The target was a DUF3127 domain-containing protein from Pedobacter.

Target sequence: MAKIELKGYILTVNQPETVGEKNTAKQTIIFKVPGYVDGFGDKKGQDEEWPLDILGDNVSKLNMTRDHQGKKAKCIVYVNGQKFTRKTDNTEGWIINAKLHEIQVFDDKPAQSSAPNNTGSTNSNW

Starting nanobody, numbered sequentially along the chain: EVQLVESGGGVVQPGGSLRLSCVASRIDFSSSDMAWYRQTPGNQRDWLATITADGFTFYADSVKGRFTVSRDNAKNTVYLQMNSLRPEDTALYYCRDNFTNYWGQGTLVTVSS

Predicted starting complex, target first:
């Protein structure tokens, strides 16, 4: 299973659901990896949206909610290839799965004179 | 100290449009990703839209297609164009950059008939 690091923004946090006969917990987030502009003003890189799946006990451990949307983050993602058979015509297909293993959210800290915030302190100067 | 001053709020009828402005000072604005949030009483602030330093934009589903974020680096200003406004868009609107933990006073938008 390959391991990658993604840096970007949390775009959508879907509600957790259960899947399969064993009622496995699953939650998908959409993670935005924006492109960039080069020294000539041309847009470069792909402007990507990654569906990242959170499975099993990791759903409660990561505890992703709608309040995380819009925040900058660094993700540790495991990717694997999967072969499947389509039910409609028994043809074969291949897909890449992306599973969110860890996430570090770069949240804002309150100023000394502002209300406390419930999220951990981060420095997001990358 | 970073300063973010929102303006352009007001009262507007459903279906109407409004343009919000946010002037930033004491930051390297052209290198900053900027975002808009809103808050109703008793609720957490909701993220709405982000514009990166490089001009890429993305939106929360609730406002996609109705709201447009833009920036003018010469004026250190980020804008939120709000179209097709609904009563549920009534809120206090804030901007921020991704480096600060500062929340200003915001600008109030009221959508009512």
């Amino acid at each position: 299973m390959a391991k990658i690091e993604l840096k970007g923004y949390i775009l959508t946090v879907n509600q957790p659901e259960t899947v399969g006969e064993k009622n496995t917990a699953k939650q998908t987030i959409i993670f935005k990896v924006p492109g960039y502009v080069d020294g000539f003003g041309d847009k470069k890189g792909q402007d990507e949206e990654w569906p990242l799946d959170i499975l099993g006990d990791n759903v409660s451990k990561l505890n992703m909610t709608r309040d995380h949307q819009g925040k900058k983050a660094k993700c540790i993602v495991y990717v694997n290839g999967q072969k499947f058979t389509r039910k409609t015509d028994n043809t074969e297909g291949w897909i890449i799965n992306a599973k969110l293993h860890e996430i570090q959210v770069f949240d804002d800290k309150p100023a000394q004179s502002s209300a406390p915030n419930n999220t951990g302190s981060t420095n997001s100067n990358w | 100290e970073v300063q973010l001053v929102e303006s352009g709020g007001g009262v507007v009828q459903p279906g109407g449009s409004l343009r919000l402005s946010c002037v930033a000072s004491r930051i390297d604005f052209s290198s900053s990703d900027m975002a808009w949030y809103r808050q109703t009483p008793g609720n957490q602030r909701d993220w709405l839209a982000t514009i990166t330093a490089d001009g890429f934009t993305f939106y929360a589903d609730s406002v996609k297609g109705r709201f447009t974020v833009s920036r003018d680096n010469a004026k250190n200003t980020v804008y939120l164009q709000m179209n097709s406004l609904r009563p549920e868009d009534t809120a206090l609107y804030y901007c921020r950059d991704n480096f600060t933990n500062y929340w200003g006073q915001g600008t109030l938008v009221t959508v009512s008939s």

All structures and binding outcomes described here came from computational prediction, and none was measured.

Trial 1 introduced D54N, Y59W and N98T into the starting nanobody, the initial reference, and was predicted to bind more weakly. Binder D54 in CDR2 had rested against target Y36 and V37 and hydrogen-bonded to the V37 backbone, while binder Y59 and N98 had only grazed target L11 and Y9, respectively. The variant could not be placed reliably, and no single mutation could be blamed.

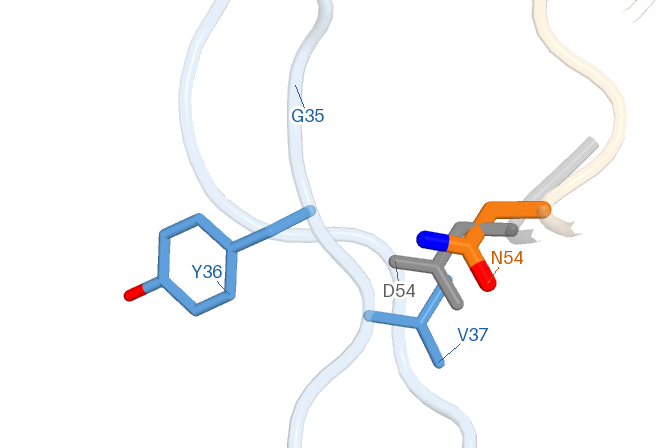
D54N beside target G35, Y36 and V37, with the old side chain gray, the new one orange and target residues blue. The close-ups each come from a single predicted structure, whose polar contacts are dashed; the discussion ignores those that don't recur across predictions.

Trial 2 combined F56E with T100Y and was strongly disfavored by the calculation. The ring of binder F56 in CDR2 had lain against target G35, Y36, K43 and D47, whereas T100 in CDR3 had no lasting contact. No dependable pose emerged, plausibly because glutamate removed that broad surface and brought negative charge near target D47.

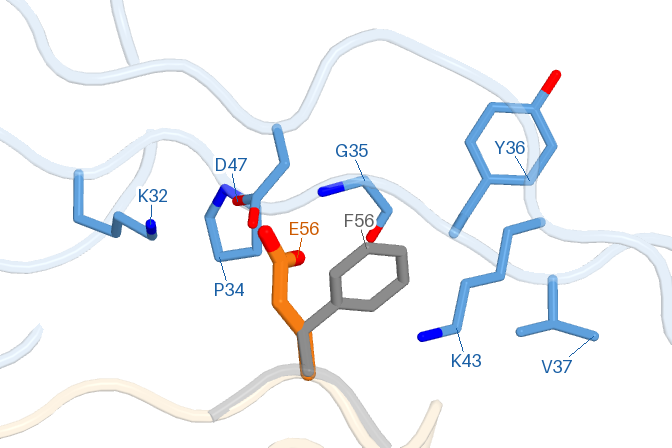
F56E among target G35, Y36, K43 and D47.

In trial 3, N101L left predicted binding essentially unchanged, and the reference was retained. The CDR3 asparagine had leaned on target D108 and K109; in a shifted pose, leucine only brushed target D107 and N117. The original contacts therefore seemed dispensable.

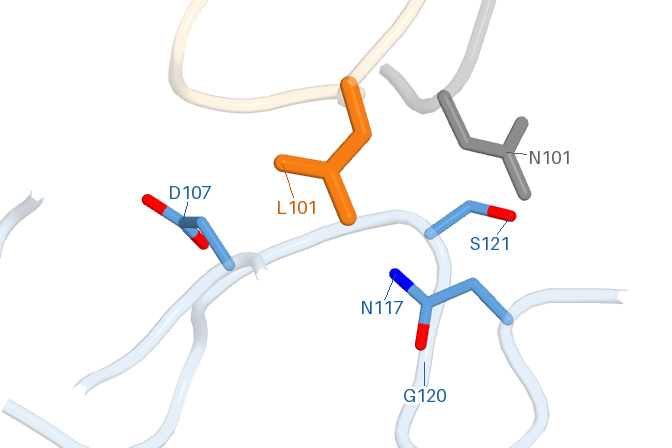
N101L with target D107 and N117.

Trial 4 tested D33V, which was expected to hurt binding severely. Binder D33 in CDR1 had both pressed against target Y9 and hydrogen-bonded to it. A valine side chain cannot form that bond, which probably explained why no convincing complex was found.

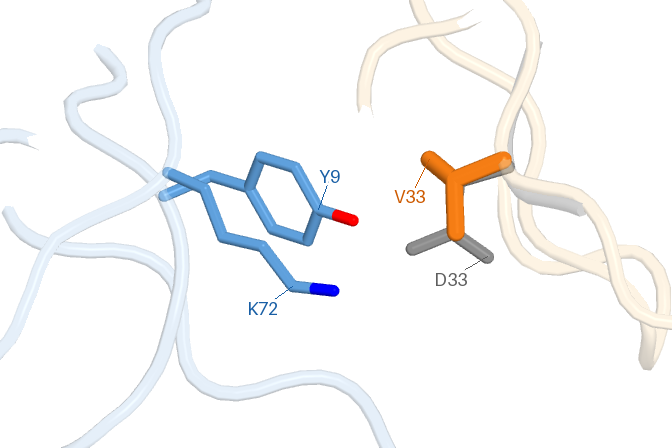
D33V near target Y9 and K72.

The calculation heavily disfavored trial 5, comprising T50Y, F56L and N98H. Binder T50 in CDR2 had made no persistent contact and N98 very little, leaving F56 as the only substantial contact altered. Leucine may have covered the target's G35–Y36 loop less well than a flat ring, although the variant's pose was too uncertain to tell.

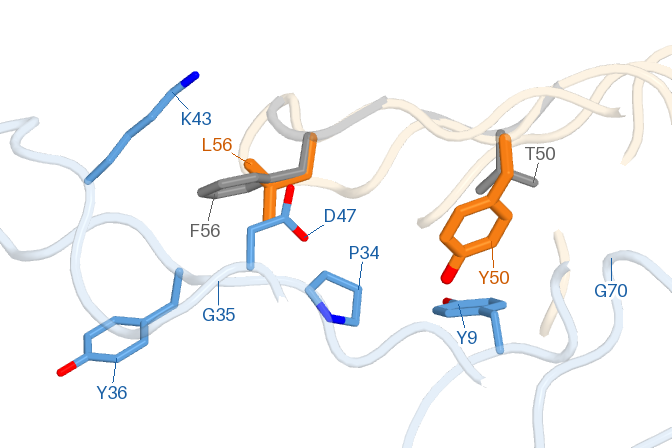
F56L and T50Y with target Y9, G35, Y36 and D47.

Trial 6 paired D54E with F56L and was predicted to bind much more weakly, with no well-defined pose. Both binder positions had engaged the loop around target Y36. Glutamate kept the charge but added length, possibly misaligning the hydrogen bond to target V37, while leucine removed the neighboring ring.

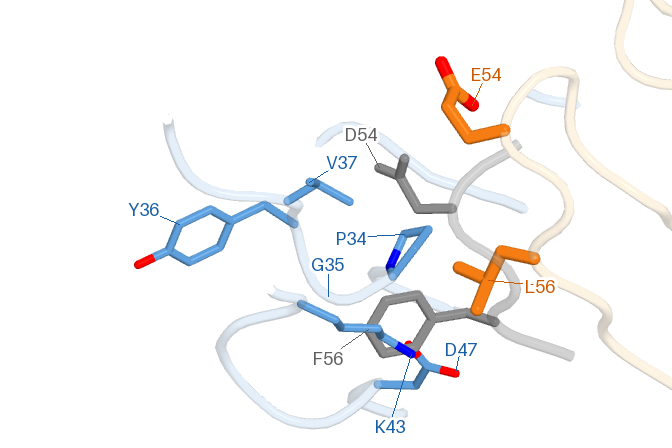
F56L and D54E along target G35, Y36 and V37.

N101D, in trial 7, was expected to hurt considerably. The binder's asparagine had sat against target D108 and K109, and the nearly same-sized aspartate yielded no trustworthy placement. Since leucine had been tolerated, repulsion from target D107 and D108 was a likely cause.

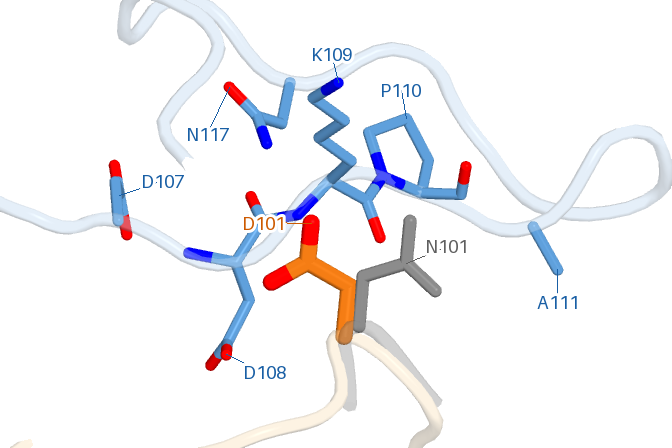
N101D near target D107, D108 and K109.

Trial 8 brought together F99K, T100Y and N101L in CDR3, was predicted to bind much more tightly, and became the reference. Binder positions 99 and 100 had lacked stable contacts; K99 now grazed target N125, while Y100 still had none. L101 lightly touched target D107, K109 and N125, and binder framework residue W103 gained contact with target D108. These modest changes did not fully explain the gain. Because N101L alone had been neutral, at least one of the other mutations was probably needed.

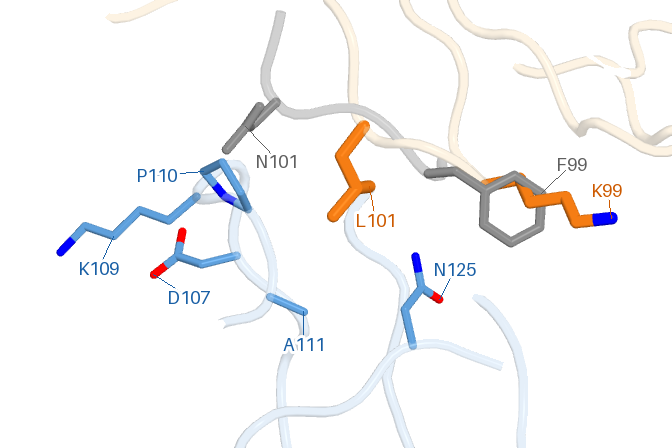
N101L and F99K with target D107, K109 and N125.

Trial 9 applied F56E alone to the new reference and was strongly disfavored by the calculation. Without the binder's ring against target G35, Y36, K43 and D47, no reliable complex formed. This mutation could thus have accounted for the outcome of trial 2 by itself.

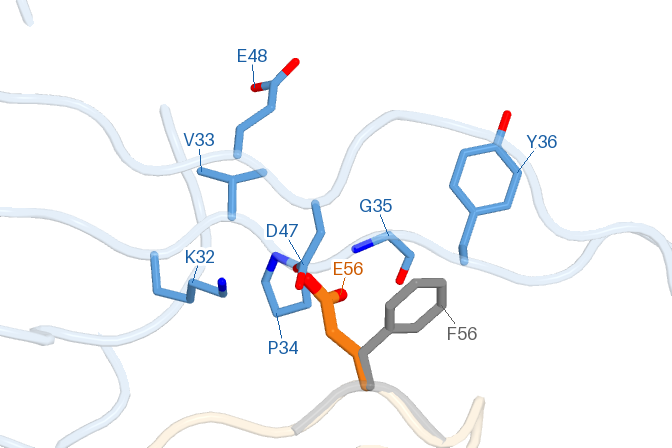
F56E beside target G35, Y36 and D47.

Y59R was predicted to weaken binding in trial 10. The CDR2 tyrosine had just reached target L11, whereas arginine held no consistent contact. The pose moved, bringing binder F56 and F58 against target P34 and letting binder R96 hydrogen-bond to the backbone of target F106. These added contacts left the decline unexplained.

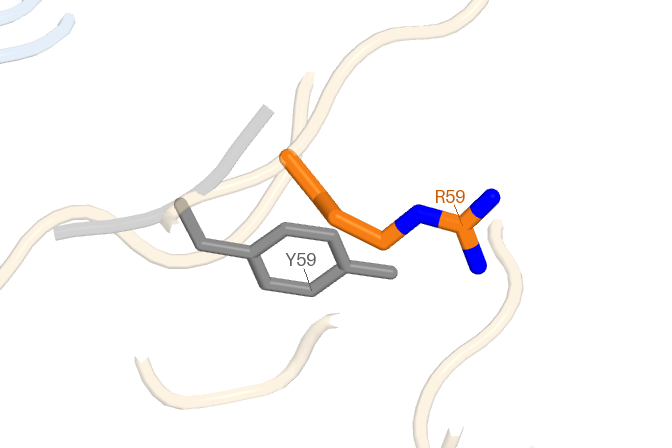
Y59R, with no target residue close enough to be drawn.

Trial 11 carried F56W, Y59F and L101V and was expected to hurt binding greatly. Binder Y59 and L101 had touched the target only lightly, so suspicion fell on position 56, where tryptophan may have been too bulky to fit against target G35 and Y36. The lack of a credible pose left this uncertain.

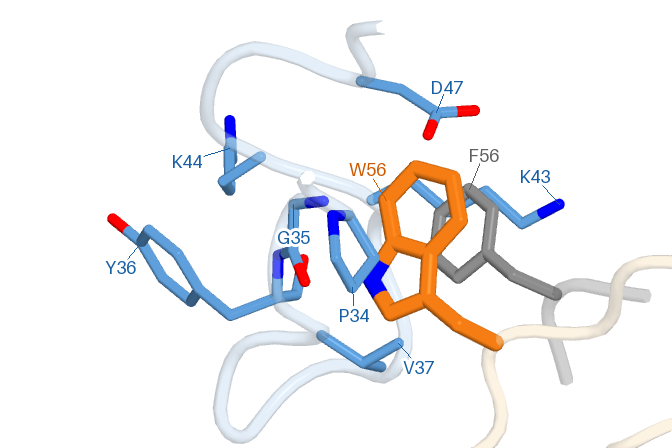
F56W among target G35, Y36, K43 and D47.

In trial 12, N98K was predicted to bind far more weakly and gave no settled pose. In the reference, binder N98 lay against target Y9 and hydrogen-bonded through its backbone to target N125. Lysine retains that backbone, so its length or positive charge was presumably unwelcome beside Y9.

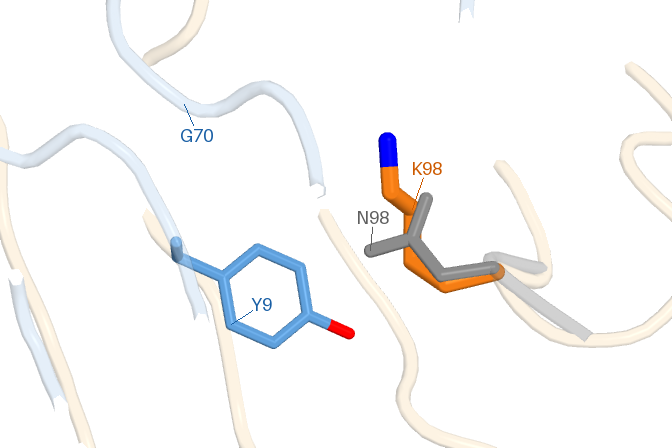
N98K near target Y9 and G70.

Trial 13, with D54E and F58I, was sharply disfavored by the calculation. Binder F58 in CDR2 had spanned target Y9, L11 and K32, a strand surface that branched isoleucine might cover poorly. D54E also altered the residue bonded to target V37, and with no reliable placement the two effects could not be separated.

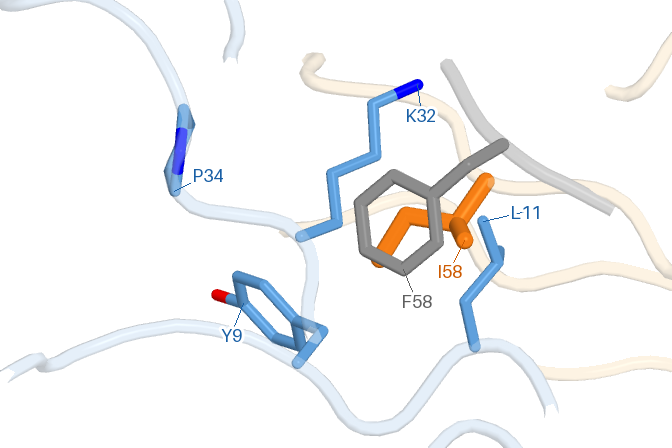
F58I facing target Y9, L11 and K32.

R96K, in trial 14, was expected to help and was carried into the reference. The CDR3 arginine had formed a salt bridge with target D108; lysine preserved it and also nestled against that residue. Binder N98 gained a backbone hydrogen bond to target K72. The smaller cationic group may have let CDR3 settle more comfortably.

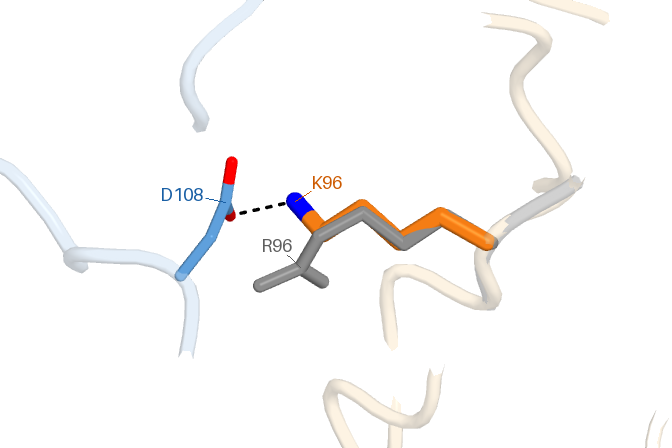
R96K beside target D108.

Trial 15 introduced D54S, F58L and Y102W and was predicted to bind much more weakly. Binder S54 lost the aspartate's hold on target Y36 and V37, L58 kept target Y9 and L11 but not K32, and W102 in CDR3 lost the tyrosine's contact with target P116. As the pose shifted, binder T52 moved from target P34 to Y9, F56 gave up G35 and gained Y9 and K32, and D33 no longer rested on Y9. CDR2 appeared to have slid away from the target loop.

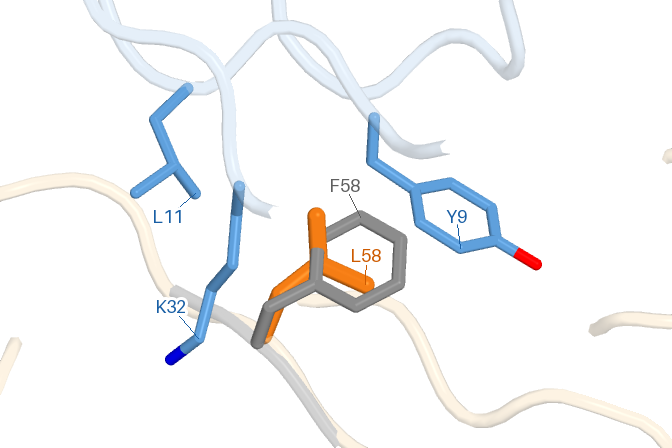
F58L with target Y9, L11 and K32.

The calculation strongly disfavored trial 16, which combined D54F, F56K and Y102T. These removed the binder's hydrogen-bonding side chain at target V37, its ring against target G35 and Y36, and its tyrosine at target P116. The pose was unresolved, and an aromatic group at 54 evidently did not compensate.

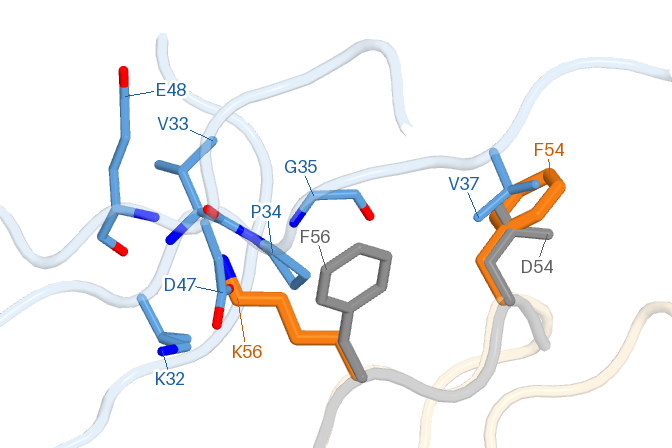
D54F and F56K near target G35, V37 and D47.

In trial 17, D33M, F56K and F58Q were together expected to hurt badly. Methionine replaced the binder's hydrogen-bond partner for target Y9, and flexible polar side chains replaced the rings covering target Y36 and L11. Any of these losses might have explained the absence of a dependable complex.

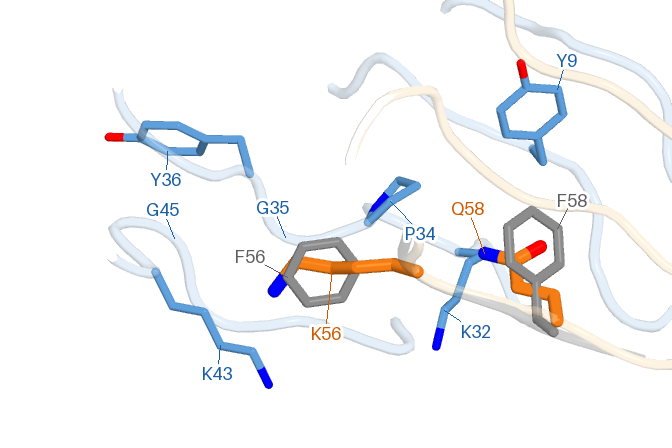
F58Q and F56K with target Y9, K32, G35 and Y36.

Trial 18 joined Y59F with N98M, was predicted to bind more tightly, and became the reference. Binder F59 grazed target L11 as tyrosine had. In a shifted pose, M98 kept the contact with target Y9, while its backbone hydrogen bond moved from target K72 to N125. Uncharged, flexible methionine may have suited the Y9 ring better than asparagine or lysine, but neither mutation was tested alone.

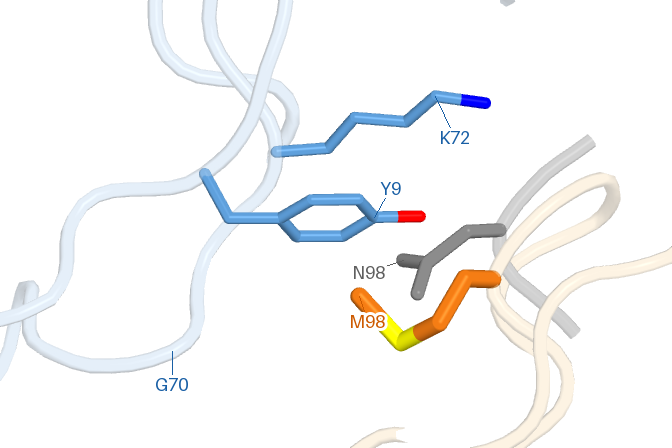
N98M near target Y9, G70 and K72.

This design was the best overall, carrying Y59F, R96K, N98M, F99K, T100Y and N101L. It had a confidently modelled interface and was predicted to bind much more tightly than the starting nanobody.

Final sequence: EVQLVESGGGVVQPGGSLRLSCVASRIDFSSSDMAWYRQTPGNQRDWLATITADGFTFFADSVKGRFTVSRDNAKNTVYLQMNSLRPEDTALYYCKDMKYLYWGQGTLVTVSS

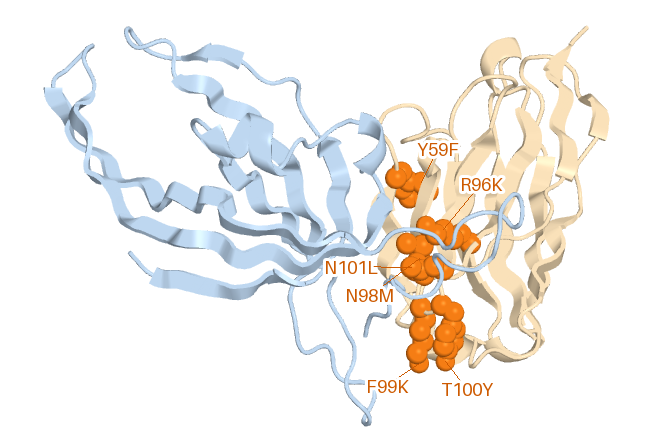
The final complex, with the target pale blue, the binder pale orange and side chains that differ from the start as orange spheres.

Overall, the predictions favored keeping the binder's CDR1 and CDR2 anchors: aspartate at 33 to hydrogen-bond with target Y9, aspartate at 54 for the target V37 backbone, phenylalanine at 56 against target G35, Y36, K43 and D47, and phenylalanine at 58 across target Y9, L11 and K32. Every variant altering these was disfavored, although only positions 33 and 56 were tested singly. Binder W47, against target L11, Q69 and G70, and T52, against target P34, supported the interface but were never varied.

In CDR3, the calculation favored lysine at 96 for target D108 and an uncharged residue at 101, where leucine finally rested on target F106, with binder W103 against target D108. K99 and Y100 were favored as a group with L101, and M98, on target Y9, together with F59. The substitutions predicted to hurt on their own, and so best avoided, were valine at 33, negative charge at 56 or 101, arginine at 59 and lysine at 98.